Scientist: The target is a TerB family tellurite resistance protein from Bacillota: PNQTDYTEWANQSKRKAQDLFNRYKSQDVLEAVVAACALVSMADGYLDATERQKMIEFVNSSEELRVFDSNKVIQRFNYFVSRIEADRMIGRAEAFRALGKIRSKPEIARLVARYCIAIGYADGNFDHNEMQMVSDVCRELGLNPGEFLS

The starting binder is this nanobody, numbered sequentially along its chain: DVQLVESGGGLVQPGGSLRLSCAASGRISSNSAMGWFRQAPGKAREFVVAIQNPVIINDAVSLEGRFTISRDNAKNTVYLQINSLRPEDTAVYYCASGRRINVLGPAPPEDADYWGQGTLVTVSS

Predicted complex (target, then binder):
């Protein structure tokens, strides 16, 4: 295939993702995205200050999330992290509840699941705890984990 | 020097299944991404699915559950199982390999270092 074909294909795929976030832009979608990120980031129950800052920078640099106000994205991410830190069981339940609100929108649910994978992959170490958490996130979103992990 | 060779294409009836293979010759790291693209007559090439262990990357908006990728590192081979075939799945299927994948969407062109010659899948009654 020639270079022009690849460039056109890549731009079309990026526009599809941006269109979906614009179409489904809502408080519920924002909550689900940041809740999923918090769950995966804290799959082993802990997120130190360095890792927390890395996650905030990753979220801020994401072009797909620019449809949302970045200060609000950070605020809501920090909210879910703090809830899980305060009480792992209750904080996780609250985060999973936020995910459940977008189950009826499978196109956006799939983008959220892919974003969780990107988070787990960002440091180059996608361990067993993160894989299990991504599987649990997929199930809460109404998705088959086997579509995203092997 | 790496070559990717696809096989398994052919004529199938709607509702049927087909398994495509892509054997790599030469050195491909087990950490490299391998995947499948397709190009229907008169259409742009589109991403189908890729694997970079343990992650499987699909086009989440278009390819719900009918396409399954697997990888056999010992044989340096990836497979694409296509189920519930439809006439719109008619295309040349290309195997590709690259060092990274964009996990939020289809792999960008700069991530594909090697391409196969393609194998034709025709779905018709």
């Amino acid at each position: 295939p020639n270079q022009t074909d690849y460039t056109e294909w890549a731009n079309q795929s990026k526009r599809k993702a941006q269109d979906l976030f614009n179409r489904y832009k809502s408080q519920d979608v924002l909550e689900a995205v940041v809740a999923a990120c918090a769950l995966v980031s804290m799959a082993d129950g802990y997120l130190d200050a360095t890792e927390r800052q890395k996650m905030i920078e990753f979220v801020n640099s994401s072009e797909e999330l620019r449809v949302f106000d970045s200060n609000k994205v950070i605020q809501r991410f920090n909210y879910f992290v703090s809830r899980i830190e305060a009480d792992r069981m209750i904080g996780r339940a609250e985060a999973f509840r936020a995910l459940g609100k977008i189950r009826s929108k499978p196109e956006i649910a799939r983008l959220v699941a892919r974003y969780c994978i990107a988070i787990g992959y960002a440091d180059g170490n996608f361990d067993h705890n993160e894989m299990q958490m991504v599987s649990d996130v997929c199930r809460e979103l109404g998705l088959n984990p086997g579509e995203f992990l092997s | 020097d790496v070559q990717l060779v696809e096989s398994g294409g052919g004529l199938v009836q709607p509702g049927g299944s087909l398994r495509l293979s892509c054997a790599a010759s030469g050195r491909i790291s087990s950490n490299s991404a391998m995947g499948w693209f397709r190009q229907a007559p008169g259409k742009a090439r589109e991403f189908v699915v890729a694997i970079q262990n343990p992650v499987i990357i699909n086009d989440a908006v278009s390819l719900e559950g009918r396409f399954t990728i697997s990888r056999d590192n010992a044989k340096n081979t990836v497979y694409l199982q296509i189920n519930s075939l439809r006439p719109e799945d008619t295309a040349v299927y290309y195997c590709a390999s690259g060092r990274r994948i964009n996990v939020l969407g289809p792999a960008p062109p700069e991530d594909a270092d090697y391409w196969g010659q393609g194998t034709l899948v025709t779905v018709s009654s």

Colleague: All structures and outcomes here come from computation, with nothing measured in an assay.

Scientist: What does Asn58→Phe + Asp59→Gln in CDR2 do to complex formation? Asn58 hydrogen-bonds to the backbone of target Glu147 and, through its own backbone, to target Arg114. Asp59 only grazes target Lys16 and Arg114.

Colleague: Complex formation is predicted to be disfavoured, so the starting design stays. The variant has no reliable pose, but phenylalanine's side chain cannot hydrogen-bond, which may cost the link to target Glu147.

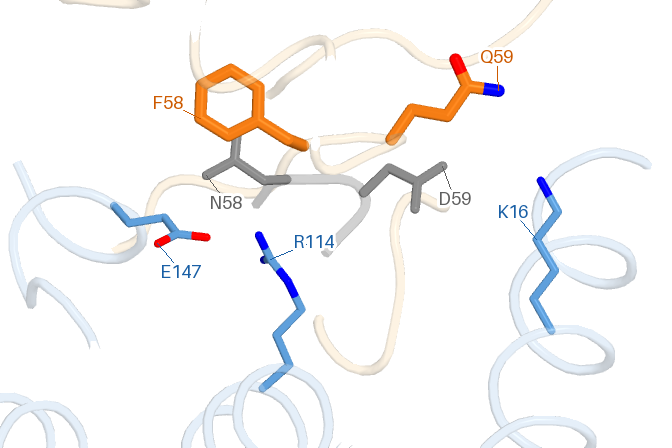
Asn58→Phe + Asp59→Gln near target Lys16, Arg114 and Glu147, with old side chains gray, new ones orange and target residues blue. Dashes in these pictures mark polar contacts in a single prediction; only those that persist from model to model count as bonds in the text.

Scientist: Does Gln52→Trp + Leu104→Arg cost us any binding? Gln52 in CDR2 brushes target Tyr121, while Leu104 in CDR3 rests against target Arg114, Tyr115 and Ala118.

Colleague: Yes, predicted binding drops. The new contacts are uncertain, though a positive charge beside target Arg114 could be repelled, and the bulky tryptophan may contribute.

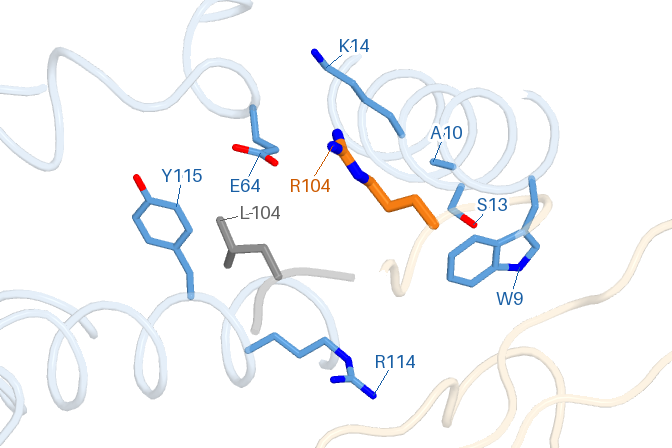
Leu104→Arg, overlaid on the earlier pose, near target Glu64, Arg114 and Tyr115.

Scientist: Does Ile56→Pro + Asn58→Trp reduce affinity? Ile56 in CDR2 lies along target Phe148, Leu149 and Ser150, with a backbone hydrogen bond to Phe148. Asn58 links to target Arg114 and Glu147.

Colleague: Yes, predicted affinity decreases. No dependable pose emerges, but proline lacks a backbone NH, so it may break the pairing with the target's tail. Tryptophan also removes the asparagine's amide.

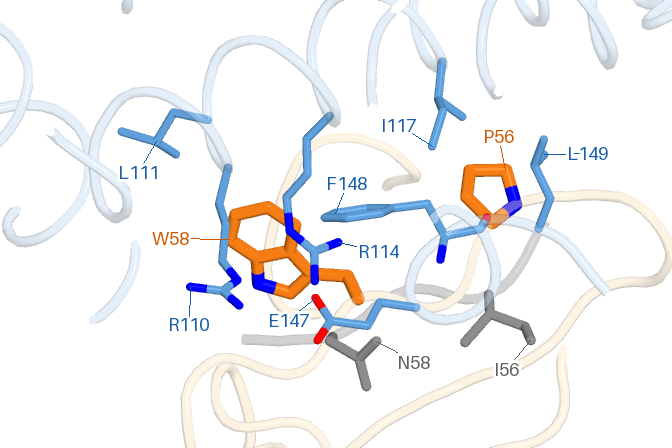
Ile56→Pro + Asn58→Trp, overlaid on the earlier pose, near target Arg114, Glu147 and Phe148.

Scientist: How does Ile57→Leu + Asp59→Arg affect complex formation? Both original CDR2 residues skim target Arg114, and Asp59 also skims target Lys16.

Colleague: The complex is predicted to be less favoured. Its geometry is unclear, but turning a negative charge positive near two basic target residues is a plausible penalty.

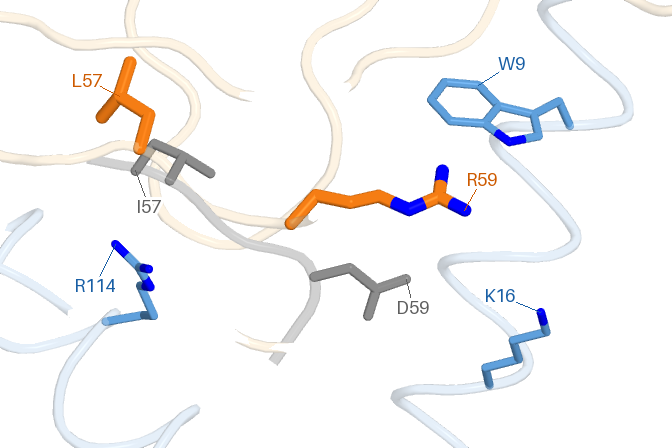
Ile57→Leu + Asp59→Arg near target Trp9, Lys16 and Arg114.

Scientist: Is there a binding cost to Pro54→Ile + Asn58→Arg? Pro54 in CDR2 touches target Phe126 and Met131 and pairs backbones with Ser150. Asn58 bonds to target Arg114 and Glu147.

Colleague: Yes, binding is expected to weaken. Without a trustworthy pose, I can only suggest that arginine is too long to reproduce the asparagine's hydrogen bond.

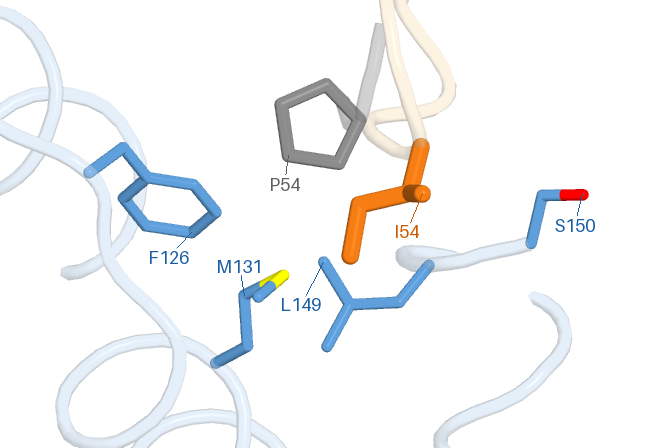
Pro54→Ile beside target Phe126, Met131 and Ser150.

Scientist: Does Gln52→Thr + Leu104→Tyr lower affinity? Gln52 has marginal contact with target Tyr121, and Leu104 sits on target Arg114, Tyr115 and Ala118.

Colleague: Yes, computed affinity falls. The binder cannot be placed with confidence, but tyrosine may be too large for the leucine's spot on that helix.

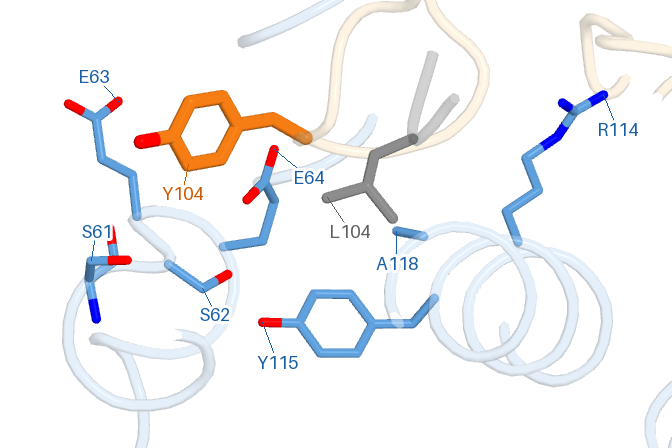
Leu104→Tyr, overlaid on the earlier pose, near target Glu64, Tyr115 and Ala118.

Scientist: What happens to complex formation with Leu104→Val + Ala107→Thr? Leu104 has those same helix contacts, while Ala107, also in CDR3, just reaches target Trp9.

Colleague: It is predicted to be about unchanged, so the starting design remains the best design so far. The contacts are unresolved, but position 104 seems to tolerate a smaller aliphatic residue.

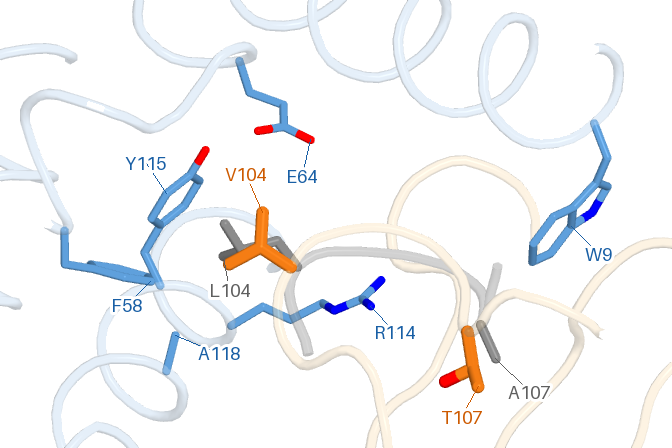
Leu104→Val + Ala107→Thr near target Trp9, Tyr115 and Ala118.

Scientist: Do we give up binding with Pro54→Arg + Val55→Ile? Pro54 meets target Phe126, Met131 and Ser150, and its neighbour Val55 nestles against target Ile117, Tyr121 and Phe126.

Colleague: No, predicted binding improves, and both mutations carry forward. Arg54 lies against target Met131 and Ser150, keeps the backbone pairing and adds a hydrogen bond to Ser150's backbone. Ile55 contacts target Tyr121 and Phe126. Either the extra bond or a fuller fit against the aromatic rings could explain the gain.

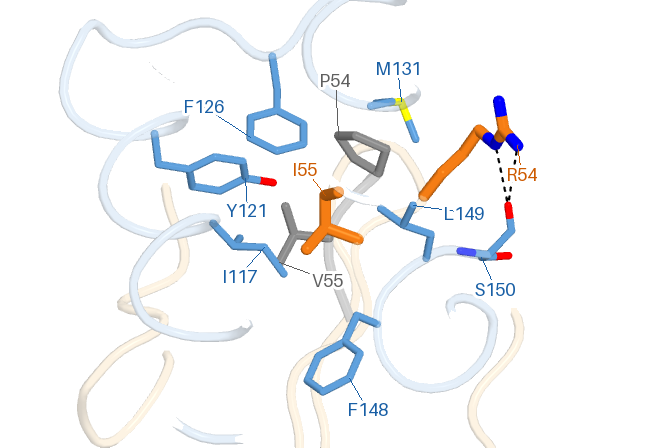
Pro54→Arg + Val55→Ile near target Tyr121, Phe126, Met131 and Ser150.

Scientist: Does Arg54→Leu + Ile55→Thr reduce affinity? Arg54 engages target Met131 and Ser150, and Ile55 leans on target Tyr121 and Phe126.

Colleague: Yes, predicted affinity drops sharply. There is no reliable structure, but leucine cannot make a side-chain hydrogen bond, and threonine probably brings a hydroxyl into a hydrophobic patch.

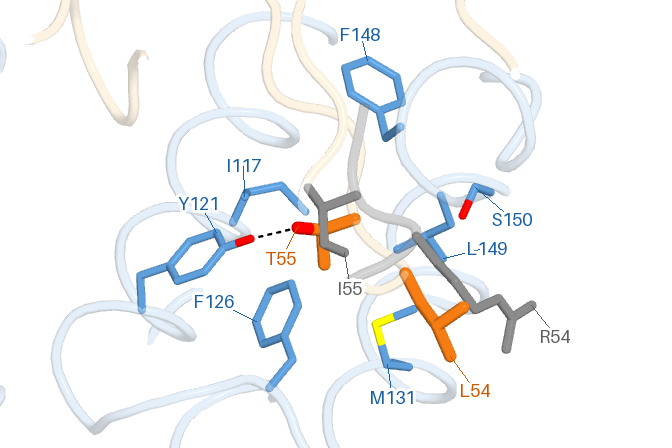
Arg54→Leu + Ile55→Thr near target Tyr121, Phe126 and Ser150.

Scientist: What do you expect for the complex with Asn58→Lys + Ile101→Asp? Asn58's backbone bonds to target Arg114, and Ile101 in CDR3 lightly touches target Tyr121.

Colleague: Its formation is predicted to be disfavoured. The pose is uncertain, though lysine could be repelled by target Arg114, and aspartate may be costly to shield from water beside target Tyr121.

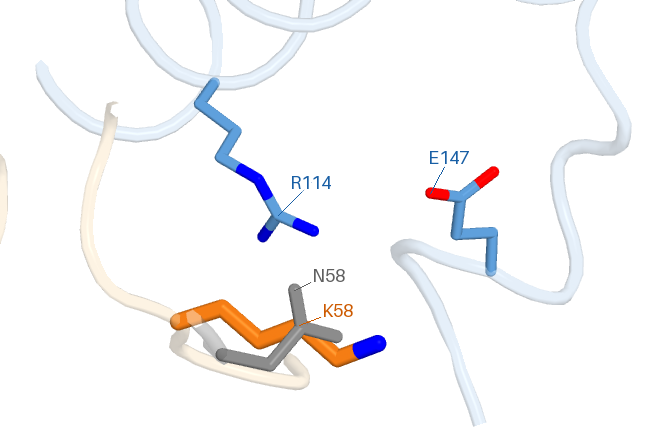
Asn58→Lys beside target Arg114 and Glu147.

Scientist: Does Ile55→Pro + Ile56→Met cost us anything? Ile55 contacts target Tyr121 and Phe126. Ile56 pairs backbones with target Phe148 and touches Leu149 and Ser150.

Colleague: Yes, a large loss of binding is predicted. No clear pose results. Proline may distort the stretch that follows the target's tail, while flexible methionine may hold an extended backbone less well than isoleucine.

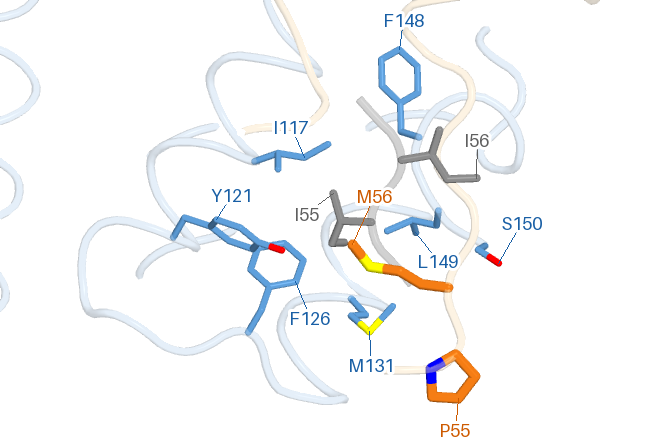
Ile55→Pro + Ile56→Met, overlaid on the earlier pose, near target Tyr121, Phe126 and Phe148.

Scientist: Is affinity reduced by Gly105→Pro + Pro108→Gly in CDR3? Gly105 grazes target Arg114, and Pro108 has no consistent target contact.

Colleague: No, modelled affinity increases, making this the best design so far. Pro105 rests on target Lys14, and Gly108 brushes target Tyr6. Binder Pro106 trades target Ala10 for Arg114, while binder Arg54 loses its packing against target Ser150. Shifting where the loop is rigid may help it settle onto the target.

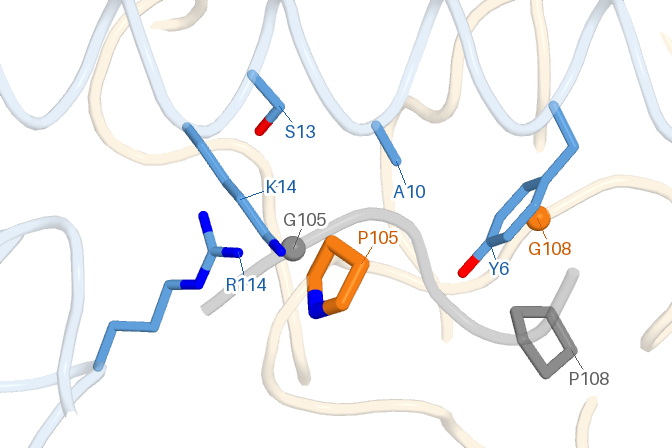
Gly105→Pro + Pro108→Gly near target Tyr6, Lys14 and Arg114.

Scientist: How does complex formation respond to Leu104→Ile + Ala107→Pro? Leu104 now sits on target Tyr115 and Ala118, and Ala107 skims target Tyr6 and Trp9.

Colleague: It is predicted to be favoured, and both mutations are kept. Ile104 retains the leucine's partners, and Pro107 hardly reaches target Trp9. Binder Ile55, Val103 and Pro106 lose interactions with target Met131, Arg114 and Trp9, respectively. The contacts don't explain the gain, though a stiffer loop might.

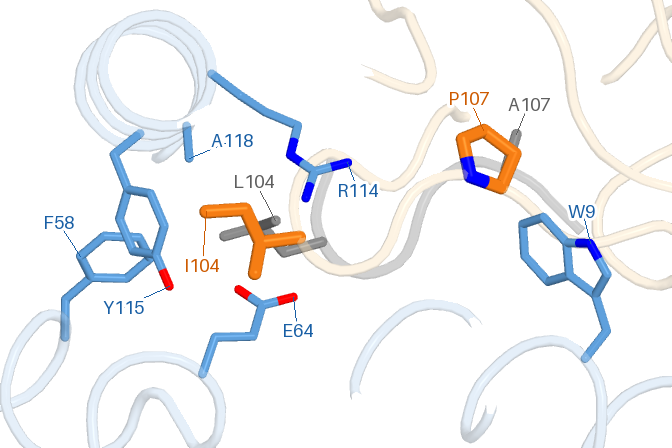
Leu104→Ile + Ala107→Pro near target Trp9, Tyr115 and Ala118.

Scientist: Is any binding lost with Arg54→Thr + Pro107→Leu? Arg54 touches target Met131 and hydrogen-bonds to Ser150, while Pro107 has only that faint contact with target Trp9.

Colleague: Yes, predicted binding is far weaker. The new arrangement is unknown, but threonine is probably too short to replace the arginine's interactions, and leucine may loosen CDR3.

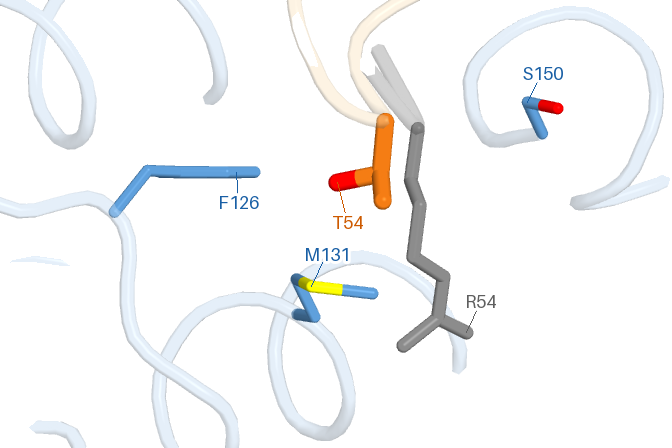
Arg54→Thr beside target Phe126, Met131 and Ser150.

Scientist: Does Ile56→Thr + Gly108→Lys lower affinity? Ile56 runs along target Glu147 through Ser150, pairing backbones with Phe148, and Gly108 grazes target Trp9.

Colleague: Yes, computed affinity falls steeply. Thr56 keeps the pairing and its contacts with target Glu147 and Phe148, but loses Leu149 and Ser150. Lys108 touches target Tyr6 and bonds to it through the binder backbone. Other hydrogen bonds appear to target Tyr6, Trp9 and Ser150, while binder Pro106 leaves target Arg114. The lost packing may outweigh those polar gains.

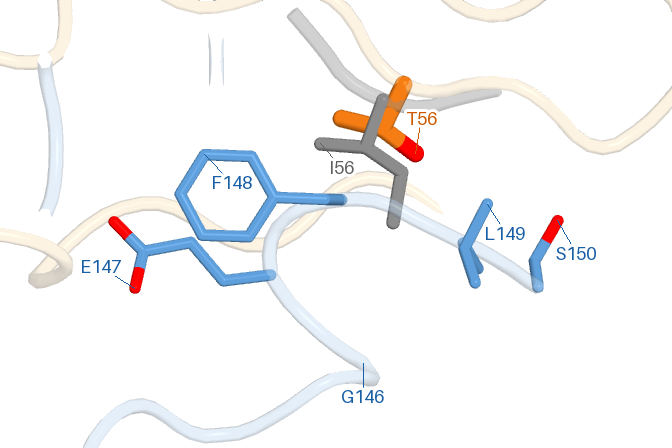
Ile56→Thr beside target Glu147, Phe148, Leu149 and Ser150.

Scientist: What does Arg54→Tyr + Ile55→Phe mean for complex formation? Arg54 holds target Met131 and Ser150, and Ile55 fits against target Ile117, Tyr121 and Phe126.

Colleague: It is predicted to be strongly disfavoured. Tyr54 keeps target Met131 and the backbone pairing, but lacks the extra bond to Ser150. Phe55 adds target Gly120 to the isoleucine's partners, binder Gln52 gains target Tyr121, and binder Val103 loses target Ile117. The missing bond or crowding by the new rings could be responsible.

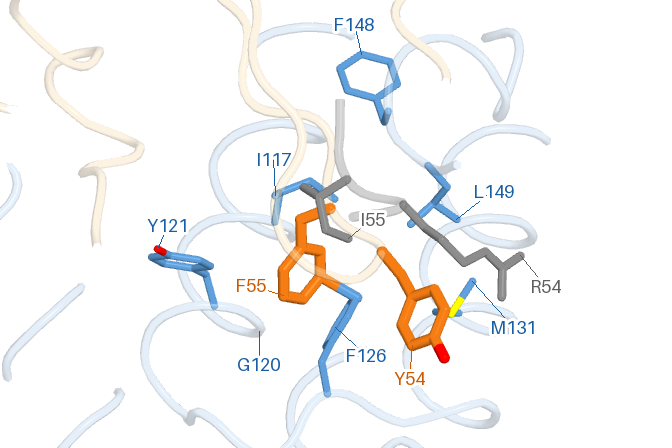
Arg54→Tyr + Ile55→Phe near target Ile117, Gly120, Tyr121 and Met131.

Scientist: Does Gly98→Phe + Glu110→Phe in CDR3 cost us binding? Gly98 makes no lasting target contact, and Glu110 lies against target Tyr6.

Colleague: No, a gain is predicted, and both mutations stay. Phe110 covers target Pro1 and Tyr6, while Phe98 still has no steady partner. Binder Ile55 regains target Met131, and binder Pro106 loses target Arg114. An aromatic ring at 110 plausibly suits those two target rings better than glutamate, although Phe98 could help indirectly.

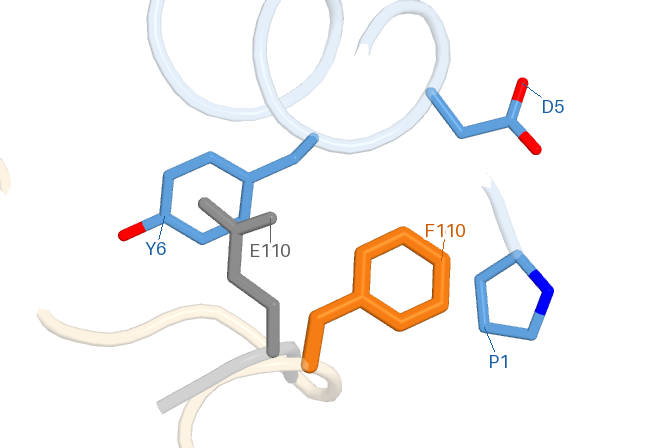
Glu110→Phe beside target Pro1, Asp5 and Tyr6.

Scientist: Which design is best overall?

Colleague: That last variant, which has a confidently modelled interface and is predicted to bind far better than the start: DVQLVESGGGLVQPGGSLRLSCAASGRISSNSAMGWFRQAPGKAREFVVAIQNRIIINDAVSLEGRFTISRDNAKNTVYLQINSLRPEDTAVYYCASFRRINVIPPPGPFDADYWGQGTLVTVSS

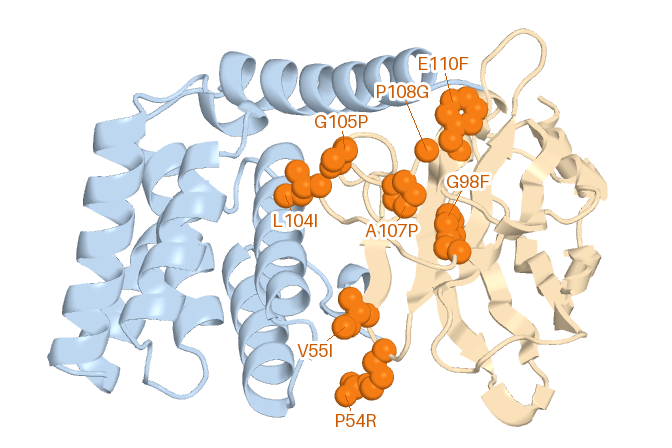
The whole final complex, with the target pale blue, the binder pale orange and side chains that differ from the start as orange spheres.

Scientist: So what does this target want from a binder?

Colleague: The predictions favour a CDR2 that pairs its backbone with the target's tail. Long, hydrogen-bonding Arg54 engages target Ser150, hydrophobic Ile56 lies along the tail, and compact, polar Asn58 bonds to target Glu147. Branched, aliphatic Ile55 fills the patch formed by target Ile117, Tyr121, Phe126 and Met131.

In CDR3, they favour modest aliphatic residues, Ile101, Val103 and Ile104, against the target helix spanning Arg114 to Tyr121. They also favour a loop with Pro105, Pro107 and Gly108, followed by aromatic Phe110 at the target's N-terminus.

Every mutation comes paired with another, so single-position preferences are inferences. Still, the predictions argue against replacing binder Arg54, Ile56 or Asn58, against threonine, proline or phenylalanine at 55, against arginine or tyrosine at 104, and against adding positive charge near target Arg114.